Engineer: The site on this SnoaL-like domain-containing protein mixes nonpolar helical surface with charged side chains and polar loops, so a binder must cover hydrocarbon while accommodating groups that like water. Our starting design is a 76-residue minibinder.

The target sequence is: MSKTSPEQNKALVLAAFDTLFNKRDYAAAERFWSDKYIQHSAHIEPGRDGLFNLIRSIPDSLRYEHGPILAEGDYVIVHGRFSGHGRPAAWIAADIVRIENGKLAEHWDVLQDEANQAESKSGLPMFGDRFPA

The starting binder is: DRLSDFEKAELVFPREEFDNPELAEASDAAFESGDRSALRPVIRARERALRSDGELSEEDRRELAENLEEVRRLAQ

Structure prediction before any mutation:
């Protein structure tokens, strides 16, 4: 009765990520993240403030694109691409989020620099259907 | 008149704190339907919950009121 469904959890994560990373609407974004939010990423300082302050430090050109998104129980995993962050290569991400009480409560990630076509041994892009230009 | 996937996320409201089946049922029905017309029952359920005296903490009342305002915005 009280738990959000996996489909609802996916919707929460996508809306939260778009609101924070693409729109940079911090007031709106606060409503998606728990005030007790736990951050495991090695490059982000603790809490909701740590995440929001990191994003504030990144250029306004930051863009996030999501690829496959999966959910089971309270967890969501989303494949994604961060670009426009002031580095030569985009970051290809796997973000893991635990939902609690209809909010983003806990987060883990892995990030890898996006390979271009010359760098790819598989001959296939790490994200989407096309190599970066 | 359909709700976008991102608009539907506003219907995913923290319901555990409120222990209110009517809130959950209205929100779930609107989420599944995706029709903007389904927002009116959501609004009314949240309005009724806010009128419940003494049961909500100040924090919970604030959160519910904020969520109500967002759904009202979607219904305009």
């Amino acid at each position: 009765m009280s738990k959000t469904s996996p489909e609802q959890n996916k919707a929460l994560v996508l809306a939260a990520f778009d609101t924070l990373f693409n729109k940079r609407d911090y007031a709106a974004a606060e409503r998606f993240w728990s005030d007790k939010y736990i951050q495991h990423s090695a490059h982000i300082e603790p809490g909701r403030d740590g995440l929001f302050n990191l994003i504030r430090s990144i250029p306004d050109s930051l863009r996030y694109e999501h690829g496959p998104i999966l959910a089971e129980g309270d967890y969501v995993i989303v494949h994604g691409r961060f670009s426009g962050h002031g580095r030569p290569a985009a970051w290809i991400a796997a973000d893991i989020v635990r939902i609690e009480n209809g909010k983003l409560a806990e987060h883990w990630d892995v990030l890898q620099d996006e390979a271009n076509q010359a760098e790819s041994k598989s001959g296939l892009p790490m994200f989407g259907d096309r190599f970066p230009a | 008149d359909r709700l976008s996937d991102f608009e539907k996320a506003e219907l995913v409201f923290p319901r555990e704190e409120f222990d209110n089946p009517e809130l959950a049922e209205a929100s779930d029905a609107a989420f599944e339907s995706g029709d903007r017309s389904a927002l009116r029952p959501v609004i009314r359920a949240r309005e009724r919950a806010l009128r419940s005296d003494g049961e909500l903490s100040e924090e919970d009342r604030r959160e519910l009121a904020e969520n109500l305002e967002e759904v009202r915005r979607l219904a305009q």

Analyst: Every structure and binding outcome discussed here is computed rather than measured. Each variant changes the binder and is compared with the running best, initially the starting design.

Engineer: What happens with Glu16→Ser? In binder helix 1, Glu16 rests against the target's Asn101 and hydrogen-bonds to it through the backbone.

Analyst: The calculation has no real preference, so the change is not kept. Ser16 still contacts and hydrogen-bonds to target Asn101, while binder Glu17 loses its bond there. The long acidic side chain seems dispensable in this pose.

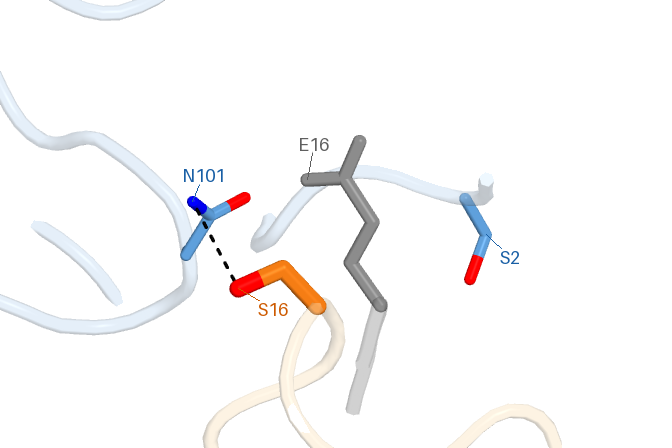
Glu16→Ser, with the old side chain gray, the new one orange, and target Ser2 and Asn101 blue. Only one of the repeated predictions is pictured each time, with dashes for its possible hydrogen bonds; the text counts only contacts that most of the models share.

Engineer: And Glu16→Gln, at that same contact with target Asn101?

Analyst: It comes out about level and is set aside. Gln16 preserves the packing and backbone hydrogen bond, which presumably need no charge. Elsewhere, binder Glu70 gains a salt bridge to target Arg31.

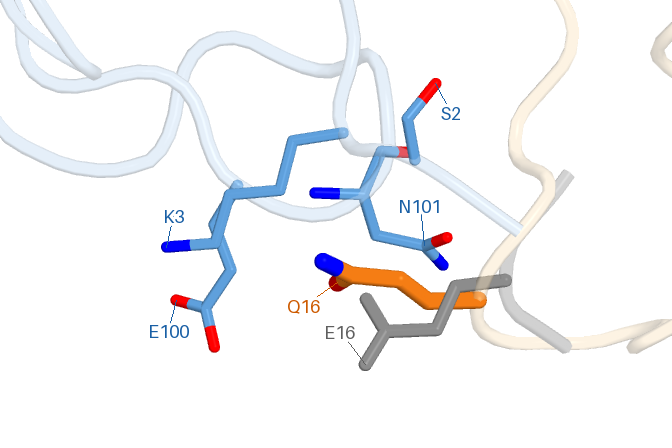
Glu16→Gln beside target Ser2, Lys3, Glu100 and Asn101.

Engineer: What about Glu17→Asp + Glu70→Gln? Glu17 in helix 1 lies against target Asn101 and hydrogen-bonds to it, while Glu70 in helix 4 grazes target Arg31.

Analyst: The pair is strongly disfavored, and no reliable placement emerges. The shorter aspartate may fall short of its partner, but the two changes cannot be separated here.

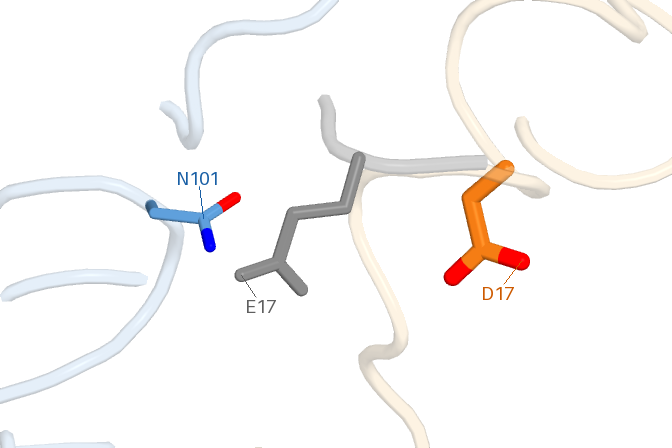
Glu17→Asp near target Asn101, with the variant laid onto the earlier pose.

Engineer: Take Glu70→Arg alone, at that glancing contact with target Arg31.

Analyst: The calculation is indifferent, and the starting design stays. Arg70 lies against target Arg31, so the added contact may offset the repulsion between two positive charges.

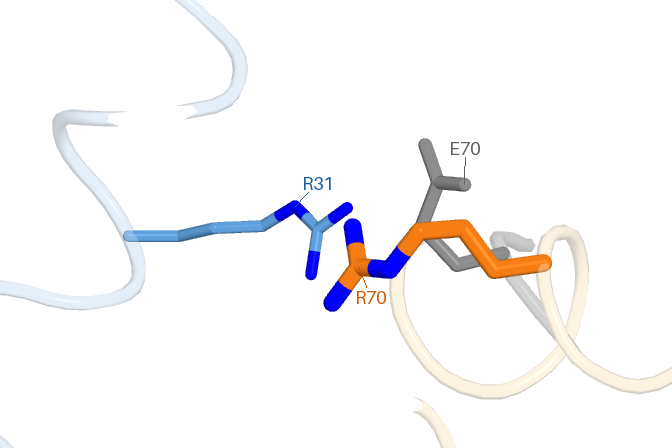
Glu70→Arg beside target Arg31.

Engineer: How does Phe6→Trp + Val12→Gln fare? Both are in helix 1, with Phe6 against target Ala15 and Val12 against target Thr4, Gln8 and Leu12.

Analyst: It is heavily disfavored, with no dependable pose. Tryptophan adds bulk, and glutamine puts a polar amide where hydrocarbon packs. Either could be responsible.

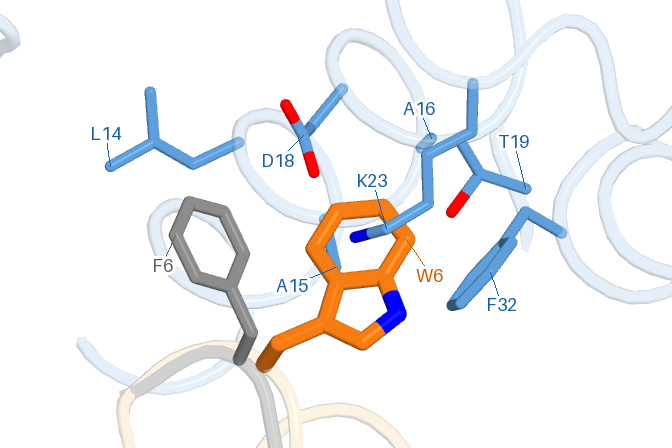
Phe6→Trp laid onto the earlier pose, near target Ala15, Thr19, Lys23 and Phe32.

Engineer: And Ala9→Lys? This helix 1 alanine sits against target Ala11.

Analyst: The calculation disfavors it by a wide margin and cannot place the binder with confidence. The helices probably approach too closely here to admit a long, charged side chain.

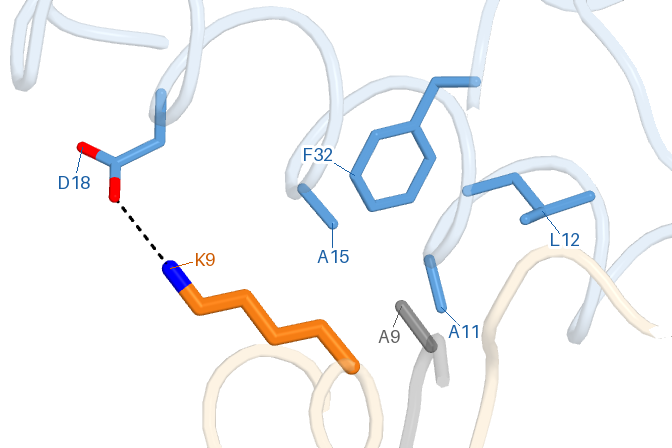
Ala9→Lys among target Ala11, Leu12, Ala15, Asp18 and Phe32.

Engineer: Consider Phe13→Leu + Ala24→Gln. Phe13 in helix 1 has no consistent target contact, and Ala24 in helix 2 just brushes target Met1.

Analyst: This pair is strongly favored and becomes the running best. Neither new side chain touches the target consistently, so the contacts do not explain the gain, and neither change can take the credit alone.

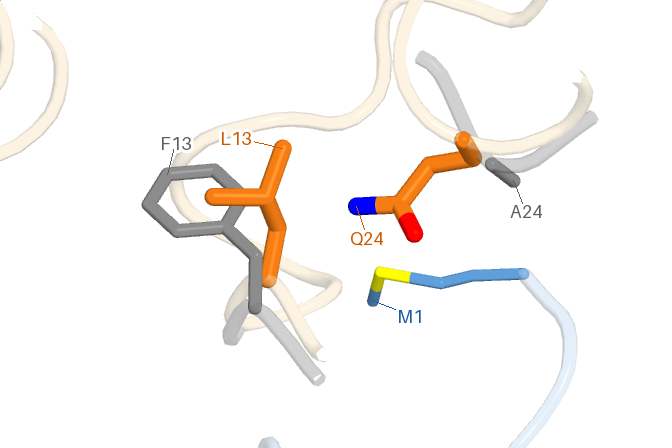
Phe13→Leu + Ala24→Gln, with target Met1.

Engineer: With those carried forward, what does Pro14→Ile do? The proline, in helix 1, rests on target Asn101.

Analyst: It is favored by the calculation and joins the running best. The pose shifts: Ile14 only skims target Arg31, but binder Leu13 now packs against target Leu12, Arg31 and Phe32. Binder Phe6 loses contacts with target Leu14 and Asp18, and binder Arg15 stops packing against target Ser2. Removing proline, which lacks the backbone NH that helices use for hydrogen bonding, may let the helix settle and seat the neighboring leucine.

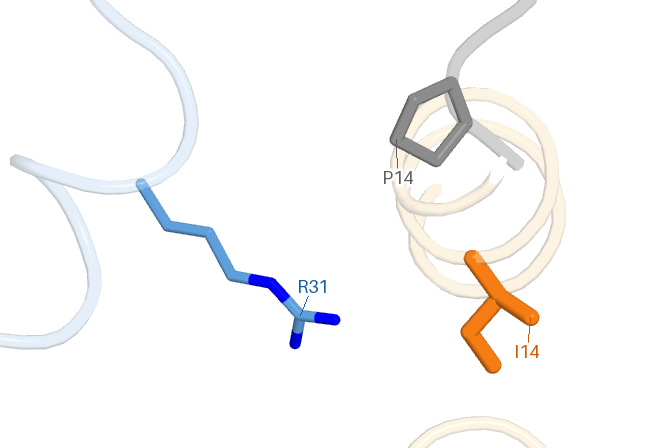
Pro14→Ile near target Arg31, with the old binder laid onto the new pose.

Engineer: What about Phe6→Leu, where the ring lies on target Ala15?

Analyst: The result is about even, so phenylalanine stays. Leu6 makes only light contact with target Ala15, Thr19, Lys23 and Phe32, while binder Ala9 trades target Ala11 for Phe32. That adjustment may accommodate the smaller nonpolar group.

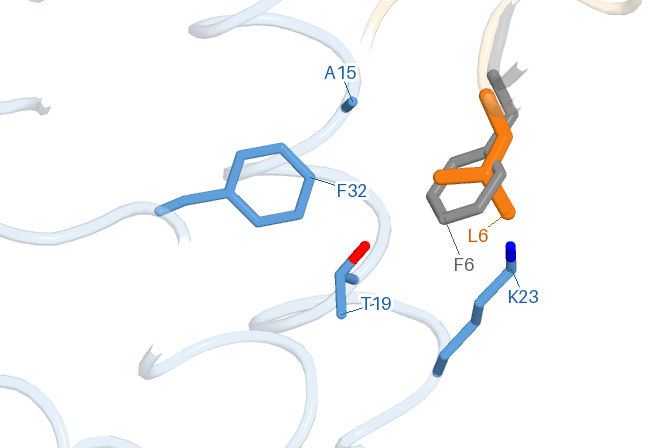
Phe6→Leu among target Ala15, Thr19, Lys23 and Phe32.

Engineer: And Gln24→Arg? In the current pose, Gln24 lightly touches target Met1 and Ser2.

Analyst: That one is disfavored. Arg24 packs against target Ser2 and binder Glu16 against target Met1, but binder Glu17 loses a salt bridge to target Arg31, and binder Asp19 leaves target Met1. The new packing apparently fails to repay those losses.

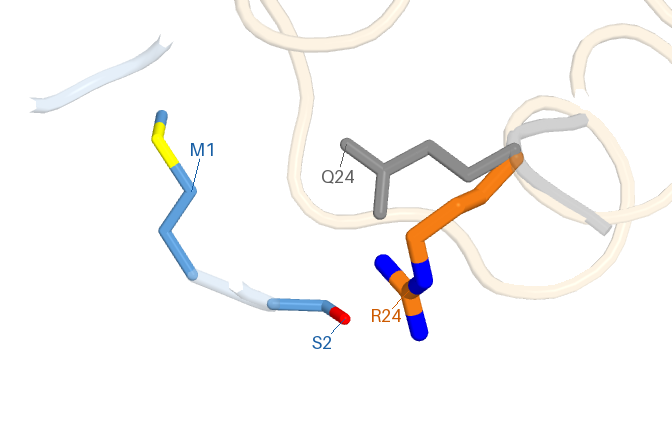
Gln24→Arg beside target Met1 and Ser2.

Engineer: Asp28, also in binder helix 2, hydrogen-bonds to target Gln8. What comes of Asp28→Gly?

Analyst: The calculation strongly disfavors it. Gly28 hardly reaches target Gln8, and the hydrogen bond is gone. That loss is a likely cause, though glycine's flexibility may also loosen the helix.

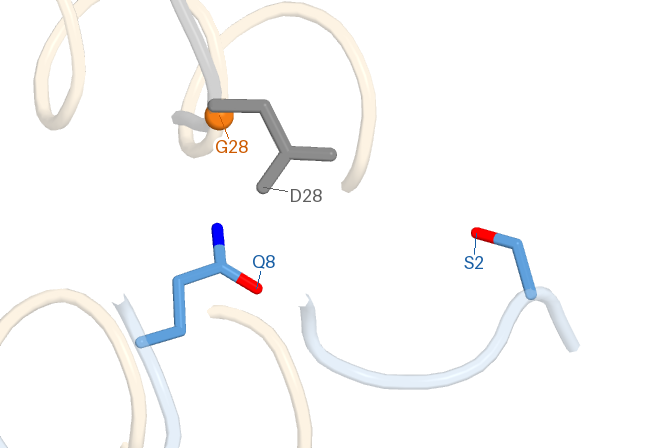
Asp28→Gly near target Ser2 and Gln8.

Engineer: How about Glu16→Lys + Glu70→Lys? Glu16 now lies against target Thr4 and Gly102, and Glu70 forms a salt bridge with target Arg31.

Analyst: The double charge reversal is disfavored. Lys16 contacts target Met1, and Lys70 puts positive charge near target Arg31. That arginine gains binder Glu10 as a partner but loses Glu17. Binder Arg15 picks up target Thr4, while binder Ala9 and Asp19 lose packing. Poorer charge pairing is plausible, though neither change is isolated.

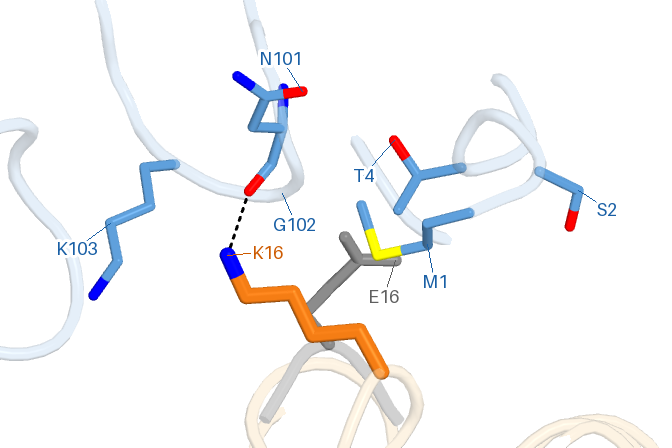
Glu16→Lys among target Met1, Thr4, Asn101, Gly102 and Lys103.

Engineer: What of Arg15→Gly + Ser37→Ala? Arg15 in helix 1 hydrogen-bonds to the backbone and side chain of target Ser2. Ser37 in helix 3 has no lasting target contact.

Analyst: The calculation rates it about the same, and it is not kept. Neither replacement holds a contact with the target. The arginine's bonds therefore look expendable here, unless the alanine compensates indirectly.

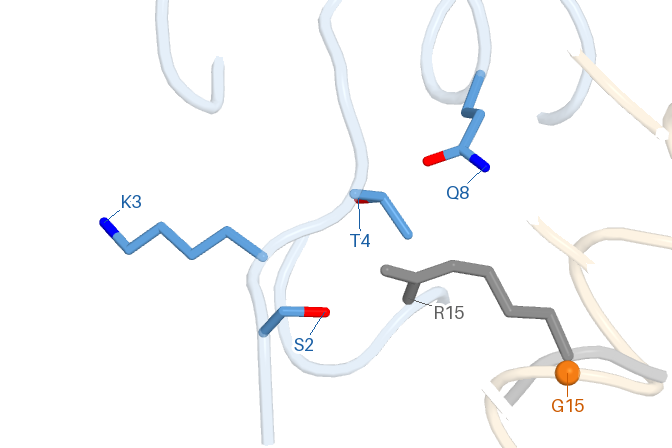
Arg15→Gly near target Ser2, Lys3, Thr4 and Gln8.

Engineer: And Val12→Phe + Gln24→Tyr? Val12 sits against target Gln8 and Leu12, while Gln24 grazes target Met1 and Ser2.

Analyst: These are strongly disfavored together, leaving no trustworthy pose. A ring may overfill the valine's space, but the tyrosine could also be at fault.

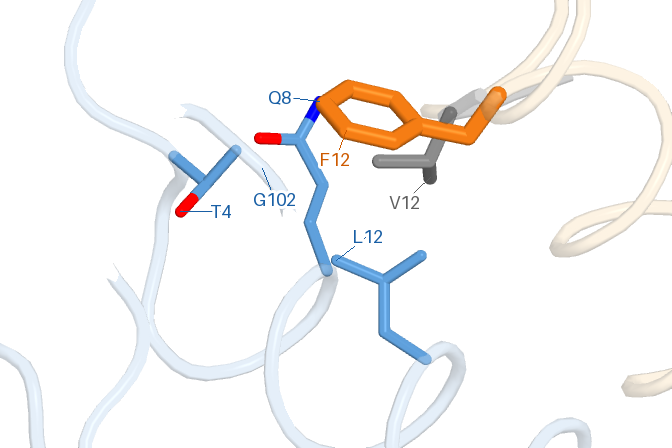
Val12→Phe among target Thr4, Gln8, Leu12 and Gly102.

Engineer: What does Glu16→Ser do on the present running best, where Glu16 contacts target Thr4 and Gly102?

Analyst: Here the calculation favors it, and it is carried forward. Ser16 only brushes target Met1, Thr4, Asn101 and Gly102, but binder Arg15 gains a hydrogen bond to the backbone of target Lys3, and binder Gln24 gains one to that of target Ser2. A smaller side chain may let the target's N-terminal segment fit more closely. The same change is neutral in the starting design, so its value seems to depend on the surrounding sequence and pose.

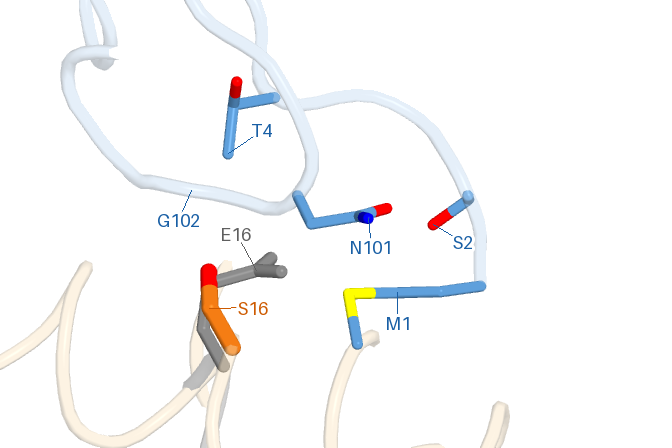
Glu16→Ser among target Met1, Ser2, Thr4, Asn101 and Gly102.

Engineer: Consider Arg15→Phe + Glu70→Gln. Arg15 now hydrogen-bonds to target Ser2 and Lys3 and rests on Thr4, while Glu70 pairs with target Arg31.

Analyst: The combination is disfavored. Phe15 finds no stable contact, and Gln70 makes a hydrogen bond to target Arg31 in place of the salt bridge. Either loss could matter, although the earlier tolerance of glycine at binder position 15 cautions against blaming the arginine's bonds alone.

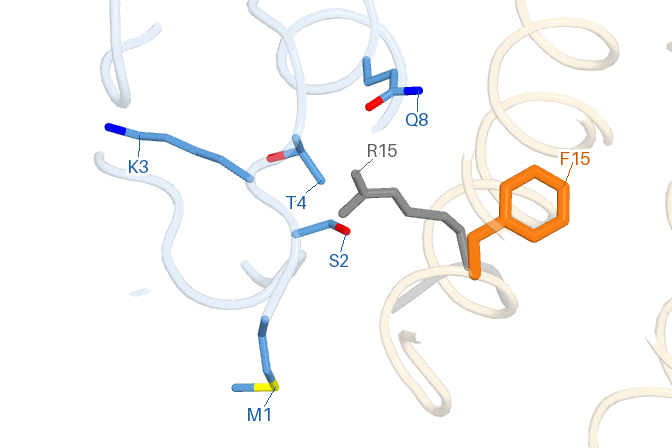
Arg15→Phe near target Met1, Ser2, Lys3, Thr4 and Gln8.

Engineer: And Arg15→Phe + Glu70→Pro, starting from those same contacts?

Analyst: The calculation disfavors this heavily. Neither new residue engages the target steadily. Binder Glu10 replaces Glu17 at target Arg31, and binder Asp19 and Gln24 lose hydrogen bonds to the target's backbone. Only position 70 differs from the preceding variant, which points to proline for the extra cost, perhaps because it distorts helix 4 and offers no polar side chain.

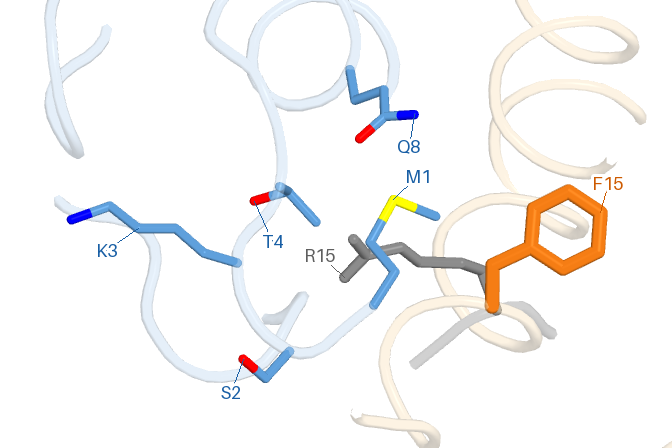
Arg15→Phe, with target Met1, Ser2, Lys3, Thr4 and Gln8 drawn.

Engineer: What about Ser16→Lys? The serine lightly touches target Met1, Thr4, Asn101 and Gly102.

Analyst: Lysine is disfavored, so serine stays. Lys16 packs against target Met1, while binder Arg15 and Asp19 lose their bonds to the backbone of target Lys3 and Met1, respectively. Target Arg31 again swaps binder Glu17 for Glu10. A long positive side chain seems to disturb the fit around the target's N-terminus.

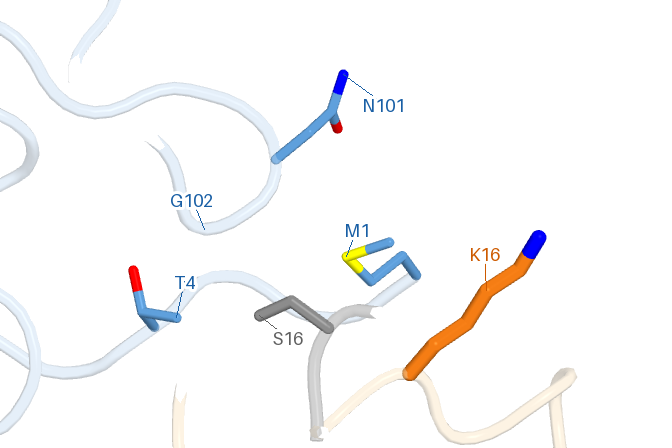
Ser16→Lys among target Met1, Thr4, Asn101 and Gly102.

Engineer: Which design comes out best overall?

Analyst: The one carrying Phe13→Leu + Pro14→Ile + Glu16→Ser + Ala24→Gln. It is strongly favored over the start, with a confidently predicted interface.

Its sequence is: DRLSDFEKAELVLIRSEFDNPELQEASDAAFESGDRSALRPVIRARERALRSDGELSEEDRRELAENLEEVRRLAQ

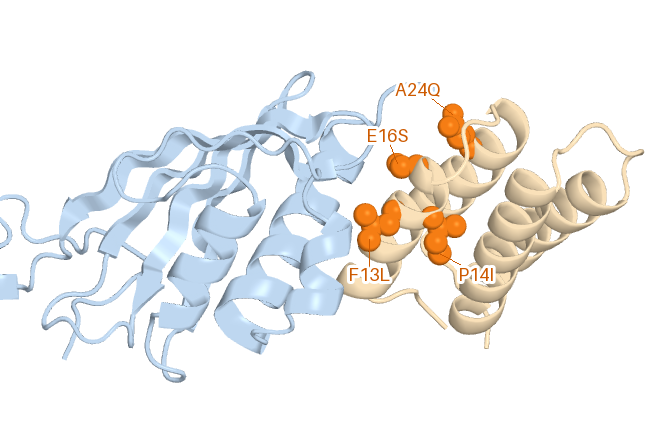
The final complex, with the target pale blue, the binder pale orange, and side chains that differ from the start as orange spheres.

Engineer: So what does this target want from a binder?

Analyst: The predictions favor a closely fitted nonpolar face. Binder Phe6 covers target Ala15 and Phe32, although leucine is tolerated there. Small Ala9 meets target Ala11, Val12 meets target Gln8 and Leu12, and Leu13 lies against target Leu12, Arg31 and Phe32, with isoleucine preferred to proline beside it. Binder Phe31 covers target Glu7, Gln8 and Ala11, but no variant tests it.

Around that face, they favor polar partners: binder Asp28 for target Gln8, and the binder's acidic Glu17 and Glu70 for target Arg31. Binder Arg15, Asp19 and Gln24 hydrogen-bond to the target's N-terminal segment, with a small serine preferred at binder position 16, though the arginine appears replaceable in one setting.

In the binder, the predictions argue against lysine at 9 or 16, arginine at 24, glycine at 28 and proline at 70. Polar or bulky replacements for Val12 also look risky, but that evidence comes only from paired changes.